# Side-chain swaps in a minibinder for a sliding clamp protein

The target is a DNA polymerase III beta sliding clamp C-terminal domain-containing protein from the Terrabacteria group.

Target sequence: MIDGKFPDYQAILPKDHKTRAVLDAGDLLKACKQASIIAREGSNVVRFHLQPGADQTGKVNLLAESDETGASEIELEATVEGQELDIAFNVKFLQDGLEAITTKNVTIEANAHNTPAVLHSTGDEENVYVLMPMHIDGR

Starting binder sequence: RPDASDYRLLRLERTPDGIDAIVADPDGREIVGRLPPARRRLTLRHGSRRIHVLDVDIEEIDADPSRGLIRIVAEAMHAVLERQ

The two are predicted to dock like this:
């Protein structure tokens, strides 16, 4: 029996609106590399939990799970505007996008768990990276 | 939601460096796309903007290039333009 996982609730039915996170690019890349150790033993999935908070009181959690090794969770401080969001990516391609970021901060923008996210160097509107989401839990 | 039927594939060419494509957006403007053979990264140029689509579904493109590429382009453009 899978451990009873359930998407956090679609029954809350968030309205269509952007979630935007701004955080230290180096910290995020490091967290992604650490999460990749677990993720590559499973399905190469890393899950982001974006939790709103003004200034640096928001949070971005990176979660990776493997049947063999267990789970890791890494929490980063961020400025997060909009609604709380869970969204999953292939860790290898997420890492590829983050390695292209050369600025101190990175911006991640996403609307929903099943639509593509946009990642870019904070302040750069000419070079943007689109990450296709992976399925969260049977969708 | 993006409507992929508003995008049209104008040209698709396989080269030694991968796939080159030109797609017309709903306004008739060109989106120039390139998909290198080993990276699963589709690079689009639309005006002054460069859009790097990571983790493209190569099998979808190979199965039906006009539909698969158009769907991916439409979704990427929607994601980028709705953040403006």
């Amino acid at each position: 029996m899978i451990d009873g996982k359930f998407p956090d609730y679609q029954a809350i039915l968030p309205k269509d609106h952007k979630t935007r996170a701004v955080l230290d690019a180096g910290d995020l890349l490091k967290a992604c590399k650490q999460a990749s150790i677990i993720a590559r033993e499973g399905s190469n999935v890393v899950r982001f939990h974006l939790q709103p908070g003004a200034d640096q009181t928001g949070k971005v959690n990176l979660l990776a799970e493997s049947d063999e090794t267990g789970a890791s969770e890494i929490e980063l401080e961020a400025t997060v505007e909009g609604q709380e969001l869970d969204i999953a990516f292939n860790v290898k391609f997420l890492q590829d996008g983050l390695e292209a970021i050369t600025t101190k901060n990175v911006t991640i923008e996403a609307n929903a768990h099943n639509t593509p996210a946009v990642l870019h160097s904070t302040g750069d509107e000419e070079n943007v990276y689109v990450l296709m989401p992976m399925h969260i839990d049977g969708r | 939601r993006p409507d992929a039927s508003d995008y049209r594939l104008l040209r698709l060419e396989r080269t030694p460096d991968g796939i080159d494509a030109i797609v017309a957006d709903p306004d008739g403007r060109e989106i120039v796309g390139r998909l290198p053979p080993a990276r699963r990264r589709l690079t689009l140029r639309h005006g002054s903007r460069r859009i790097h689509v990571l983790d493209v579904d190569i099998e979808e493109i190979d199965a039906d290039p006009s539909r698969g590429l158009i769907r991916i382009v439409a979704e990427a453009m929607h994601a980028v333009l709705e953040r403006q």

All structures and binding changes here are computed predictions, not measurements.

## R50->L

What happens when R50, in the binder's fifth strand, becomes leucine?

Result: The variant is predicted to bind far worse, so the starting design remains the parent sequence. R50 forms backbone hydrogen bonds with target E126 and V128, whereas the variant cannot be placed reliably on the target. Leucine could make the same bonds, so they do not explain the loss. Arginine's charge may suit this acidic neighbourhood.

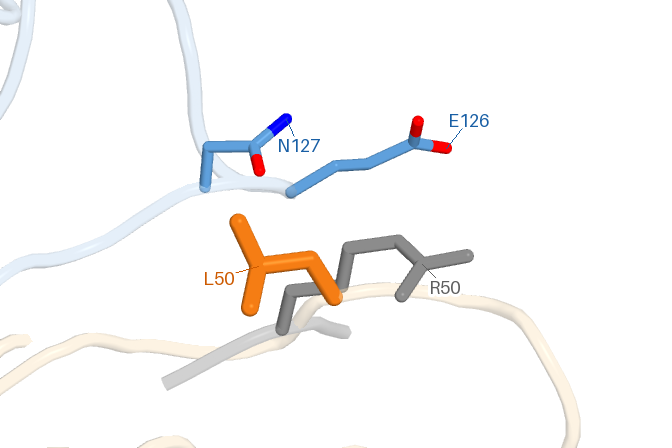
R50->L is overlaid on the parent's pose near target E126 and N127, with the old side chain gray, the new one orange and target residues blue. Throughout, dashed lines are the polar contacts of just the one model drawn; a bond that most other predictions lack is treated as absent in the text.

## R40->Q and S48->R

How does the binder fare when one loop gives up an arginine and another gains one?

Result: Predicted binding is much weaker, and neither swap is kept. Binder R48 forms a salt bridge with target E126, which serine only grazed. However, Q40 loses the old arginine's packing against target F93, and binder L54 also comes off that ring. Uncovering F93 may cost more than the salt bridge returns.

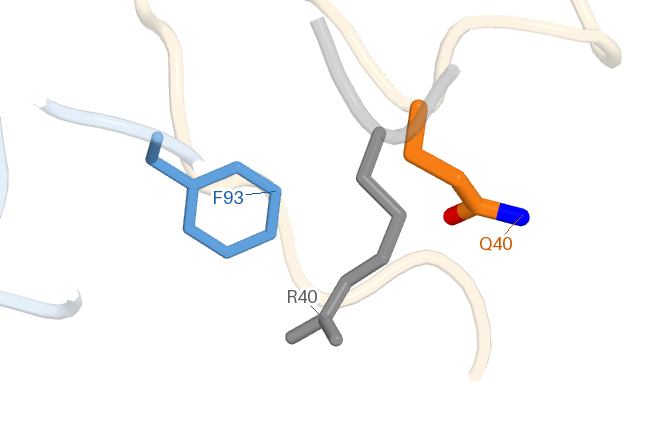
R40->Q is shown beside target F93.

## H52->P and E75->Y

What if the binder takes proline at strand position 52 and tyrosine at helix position 75?

Result: The pair is predicted to destabilize the complex severely and is dropped. Binder H52 pairs its backbone with target V128 and V130 and rests on Y129, while binder E75 lies against target P116. The variant has no dependable placement. Proline lacks a backbone amide hydrogen and probably disrupts the strand pairing, though tyrosine may contribute.

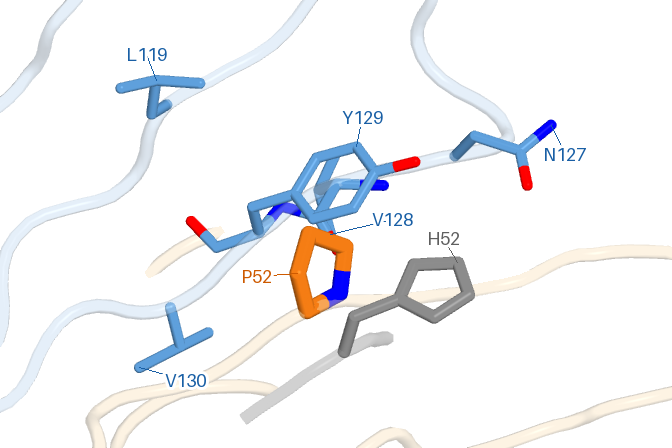
H52->P is overlaid on the parent's pose near target V128, Y129 and V130.

## H52->T and D55->G

What comes of threonine at binder position 52, together with glycine at loop position 55?

Result: This variant is predicted to bind better and becomes the parent sequence. T52 keeps histidine's backbone bonds and its contact with target Y129. G55 only brushes target F93 and M132, where aspartate leaned on F93. New hydrogen bonds join binder S48 to target E126 and the backbone of binder L54 to target M132. Threonine favors strands and glycine may ease the strand's exit, but their effects cannot be separated.

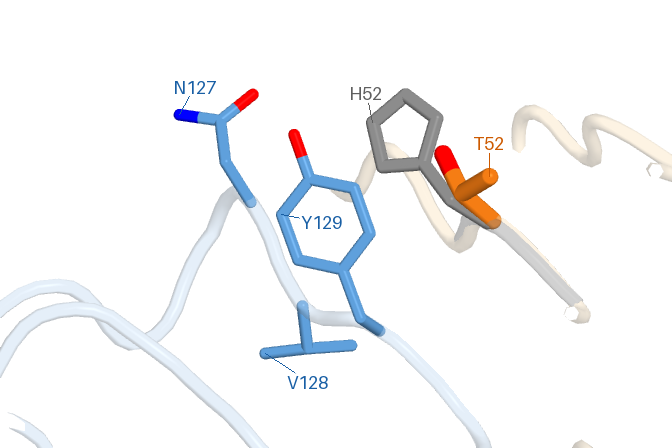
H52->T is shown with target N127, V128 and Y129.

## R49->N and A76->P

How do asparagine in the binder's fifth strand and proline in its second helix affect the complex?

Result: They are predicted to destabilize it greatly, and both are discarded. In the parent sequence, R49 touches target E126 and A76 sits against target V130. The variant's position is too uncertain to assign contacts. Proline plausibly distorts the helix, although the lost arginine could also matter.

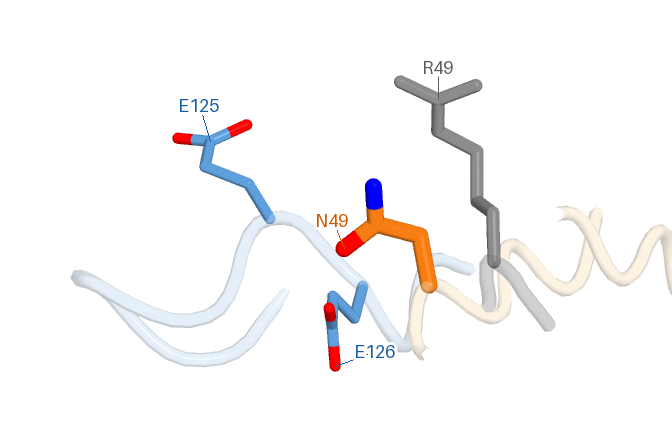
R49->N is superimposed on the parent's pose beside target E125 and E126.

## I51->A

What follows when binder strand residue I51 is shortened to alanine?

Result: The binder is predicted to bind far more weakly, so isoleucine stays. I51 nestles against target V128, while alanine hardly reaches V128 or V130. Binder R49 and L54 also lose contacts with target E126 and M132, respectively, though binder R83 gains a hydrogen bond to target E125's backbone. This spot appears to need hydrophobic bulk.

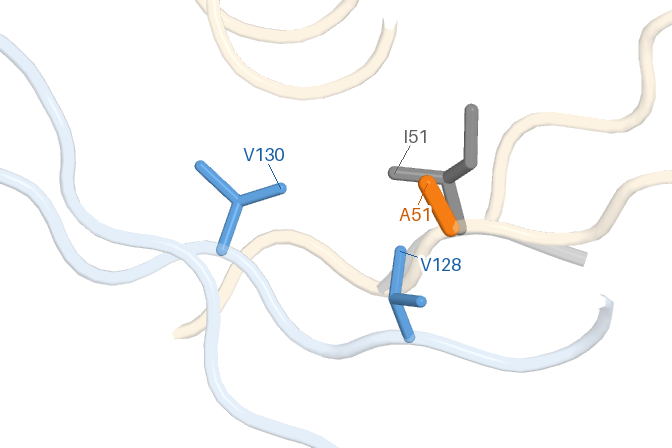
I51->A is shown facing target V128 and V130.

## E82->S

What does serine do in place of E82, near the end of the binder's second helix?

Result: Predicted binding is about the same, and the parent sequence stands. Both residues hydrogen-bond to target K18 through the backbone, which may explain the tolerance. Serine adds a hydrogen bond to target N111, while binder L54 loses its bond to target M132.

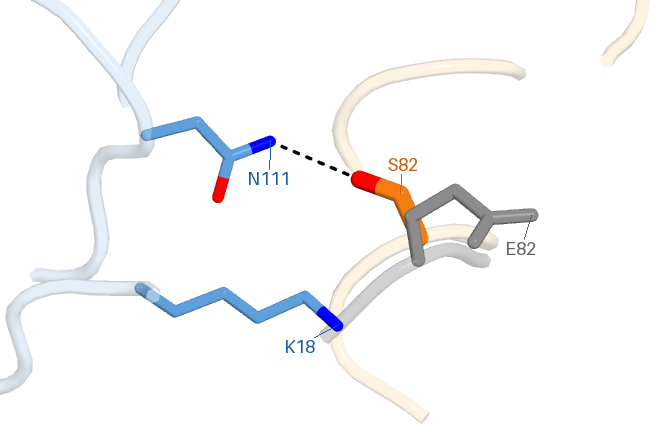
E82->S is shown with target K18 and N111.

## I31->V

How does the design respond to valine at position 31, in the binder's third strand?

Result: It is predicted to bind much worse, and the swap is rejected. Neither residue makes lasting contact with the target. The bond between binder L54 and target M132 disappears, but it also does so with E82->S at no evident cost. The contacts leave this result unexplained; altered packing within the binder is one possibility.

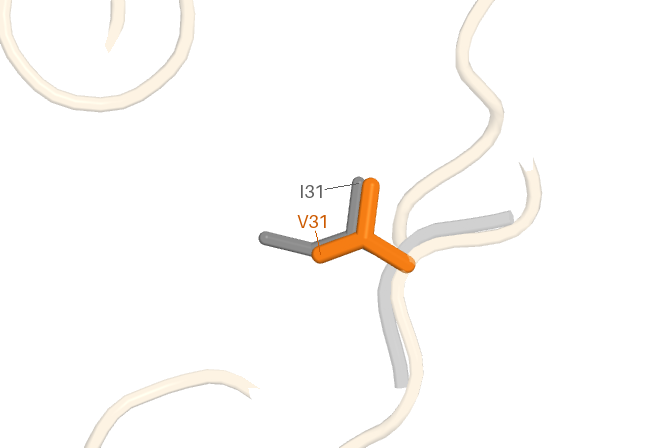
I31->V is shown with no target residue close enough to draw.

## R39->E

What is the effect of reversing the charge at binder loop position 39?

Result: The variant is predicted to bind more tightly and is the new parent sequence. Neither arginine nor glutamate steadily touches the target, and binder L54 again loses its bond to target M132. Direct contacts do not account for the gain. Glutamate might relieve repulsion beside binder R40 and R41.

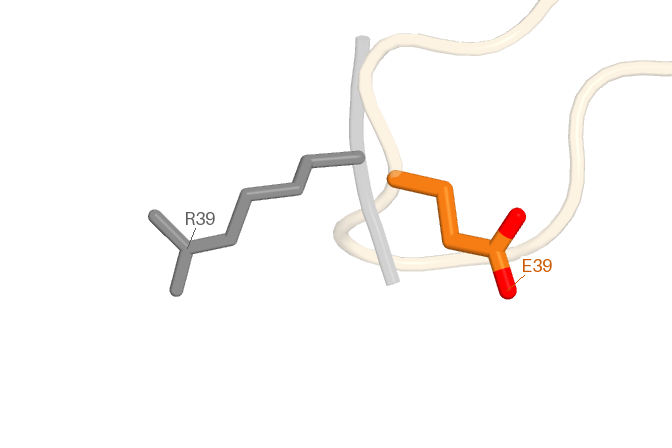
R39->E is shown without any target residue in drawing range.

## E75->K and A76->K

What happens with two adjacent lysines in the binder's second helix?

Result: Far weaker binding is predicted, so the parent sequence is retained. Binder E75 and A76 lie against target P116 and V130, respectively, and no trustworthy arrangement emerges with the lysines. A long, charged side chain probably fits poorly where alanine meets valine, but neither swap is tested alone.

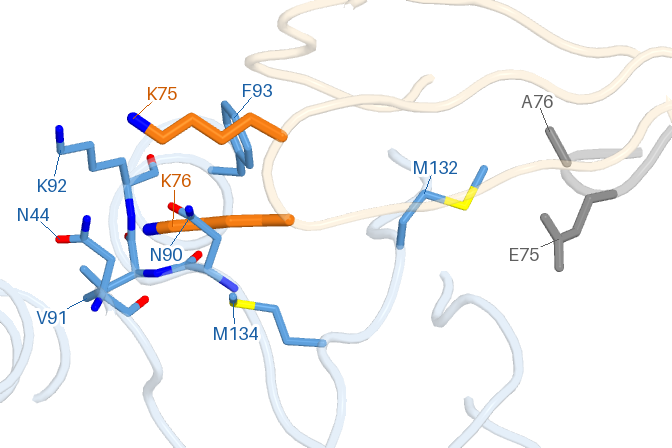
E75->K and A76->K are overlaid on the parent's pose, with target residues including K92, F93 and M132 drawn.

## I51->T and R83->P

How does the binder do with threonine at strand position 51 and proline at helix position 83?

Result: It is predicted to bind far worse, and neither swap carries forward. T51 still touches target V128, but is smaller and more polar. P83 gives up arginine's packing against target E109 and V118 and its salt bridges with E109 and E125. Binder V53 and E75 also lose their packing, while new contacts form with target K18 and E125. Either swap could be responsible.

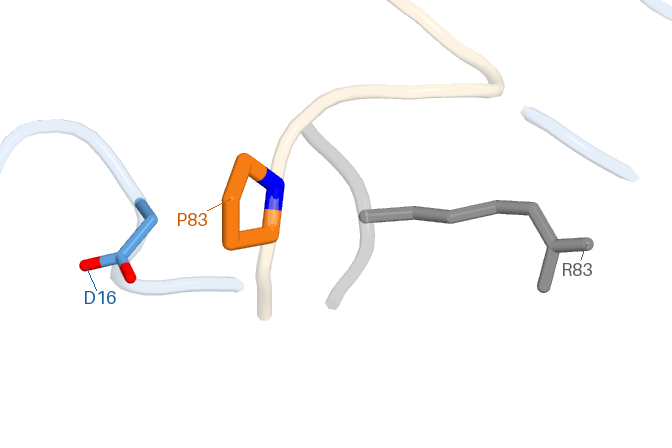
R83->P is shown near target D16, with the parent binder laid onto the variant's pose.

## R83->M

What if binder R83 alone changes, to methionine?

Result: This swap is predicted to destabilize the complex sharply and is set aside. Arginine reaches target E109, V118 and E125, while the variant cannot be positioned with confidence. Methionine is long but largely nonpolar, which suggests that this site favors a side chain capable of polar interactions.

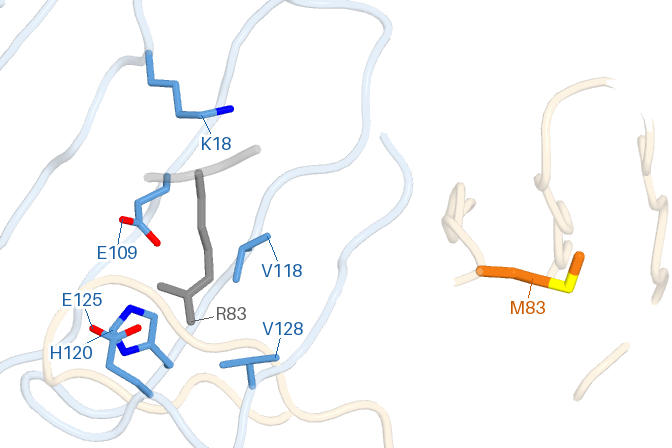
R83->M is superimposed on the parent's pose among target K18, E109, V118 and E125.

## R41->V, V53->Q and E75->G

What comes of changing the binder's fourth strand, fifth strand and second helix together?

Result: The variant is predicted to bind much more weakly and is not kept. In the parent sequence, R41 forms a salt bridge with target D96, V53 meets target V130, and E75 meets target P116. The new contacts cannot be read reliably. Lost charge pairing, a polar group on a hydrophobic patch and a helix loosened by glycine are all possible causes.

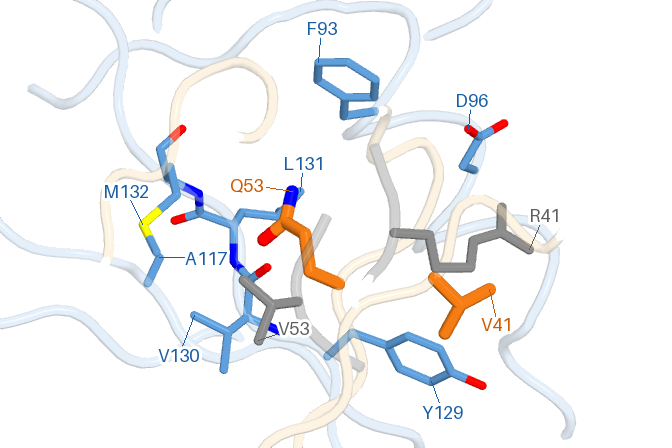
V53->Q and R41->V are overlaid on the parent's pose near target F93, D96, V130 and M132.

## S48->R and R49->Y

How do arginine at binder loop position 48 and tyrosine at the next position fare?

Result: Predicted binding is essentially unchanged, and the parent sequence stays. R48 rests against target E126 in place of serine's hydrogen bond, while Y49 only skims E125 and E126, losing arginine's packing. Binder R50 and R83 gain contacts with target N127 and E125, but binder R41 and E75 lose theirs with target D96 and P116. These shifts may roughly cancel.

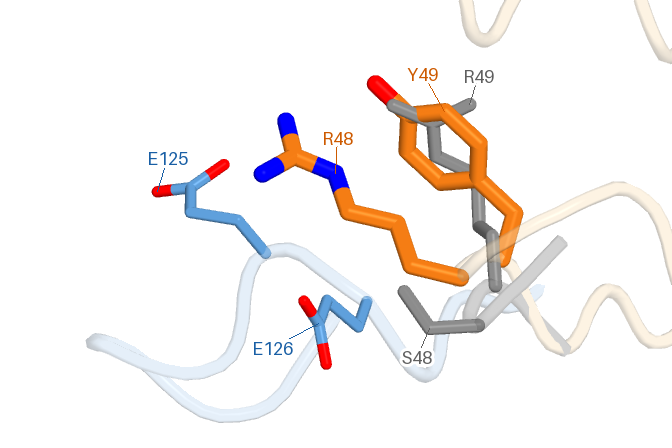
S48->R and R49->Y are shown beside target E125 and E126.

## S48->R

What does arginine at binder position 48 do by itself?

Result: The variant is predicted to bind about as well as the parent sequence and is not adopted. Serine's hydrogen bond to target E126 gives way to packing and a salt bridge, while binder R49 comes off that glutamate. One arginine seems simply to take over from its neighbour.

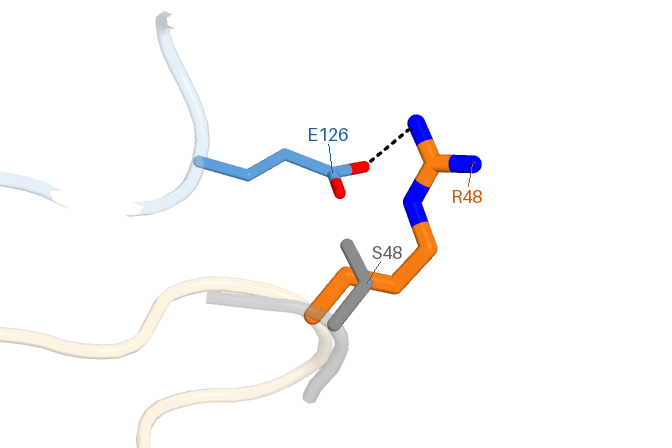
S48->R is shown with target E126.

## T52->V, A79->L and E82->P

What happens with valine in the binder's fifth strand, plus leucine and proline in its second helix?

Result: The trio is predicted to destabilize the complex markedly and is dropped. V52 preserves threonine's contacts, and L79 reaches target V118 as well as P116. P82, however, loses the backbone bond to target K18. Binder A76 also leaves target V130, and binder S48 releases target E126. Proline or the bulkier leucine may displace the helix.

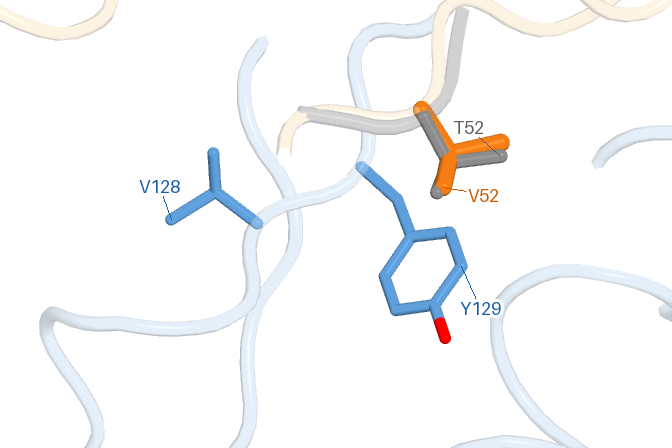
T52->V is shown against target V128 and Y129.

## D27->N

What follows from removing the charge at binder loop position 27?

Result: The variant is predicted to bind worse, so aspartate remains. Neither residue has a persistent target contact, and the interface offers no explanation. Aspartate may help shape the binder's own loop.

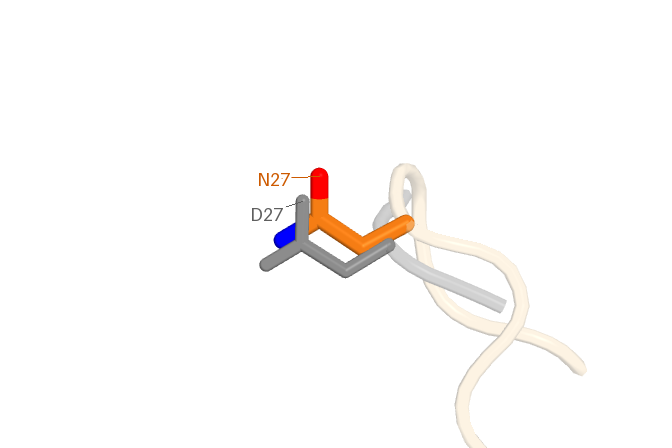
D27->N is shown with no target residue near enough to include.

## R40->Q, S48->R and R83->H

How does the binder respond to glutamine and arginine in its loops, combined with histidine at helix position 83?

Result: It is predicted to bind better, and all three swaps are kept. Q40 holds on to target F93 this time, and R48 lies against target E126 in place of serine's hydrogen bond. H83 gives up arginine's salt bridges but settles against target K18, E109 and A110 and hydrogen-bonds to N111. Binder V53 and L54 both gain contacts with target M132. Histidine may supply the polar fit that methionine and proline lack, but it is never tested alone.

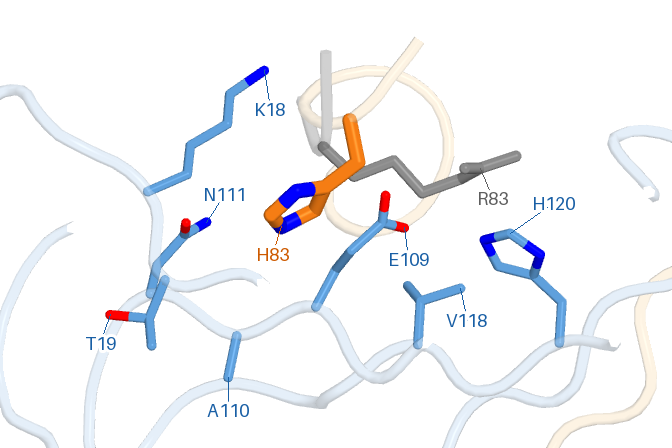
R83->H is shown among target K18, E109, A110 and N111.

## The resulting design

Which sequence comes out best?

The last variant does, and it is predicted to bind far better than the starting design. It carries R39->E, R40->Q, S48->R, H52->T, D55->G and R83->H.

Final binder sequence: RPDASDYRLLRLERTPDGIDAIVADPDGREIVGRLPPAEQRLTLRHGRRRITVLGVDIEEIDADPSRGLIRIVAEAMHAVLEHQ

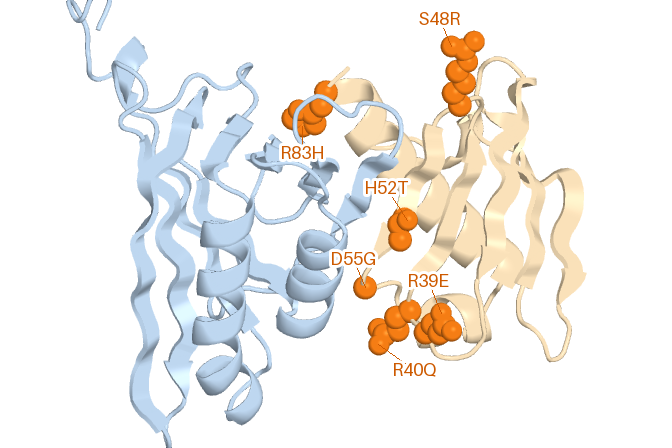
The whole final complex is shown with the target pale blue, the binder pale orange and the side chains that differ from the start as orange spheres.

## What does this target want from a binder?

The predictions favor a binder strand, positions 50 to 54, whose backbone pairs with target E126, V128, V130 and M132. Hydrophobic binder residues I51, V53 and L54 cover target V128, V130 and the patch around F93, Y129 and L131. On the same strand, arginine is preferred to leucine at 50, and threonine suits 52. In the binder's loops, position 40 can be arginine or glutamine when packing against target F93 survives, and 48 accepts serine or arginine beside target E126.

The binder's second helix supplies the rest of the modelled interface, with E75 on target P116, small A76 on target V130 and V80 on target V128. Binder position 82 tolerates glutamate or serine, while 83 appears to need both packing and polar bonding, as arginine and histidine provide.

The predictions argue against shrinking binder I51 or making position 83 nonpolar. Prolines in the pairing strand or helix, lysines at 75 and 76, and glutamine at 53 also look unfavorable, though that evidence comes from combined swaps. Away from the interface, they favor keeping the binder's D27 and I31 and placing glutamate at 39.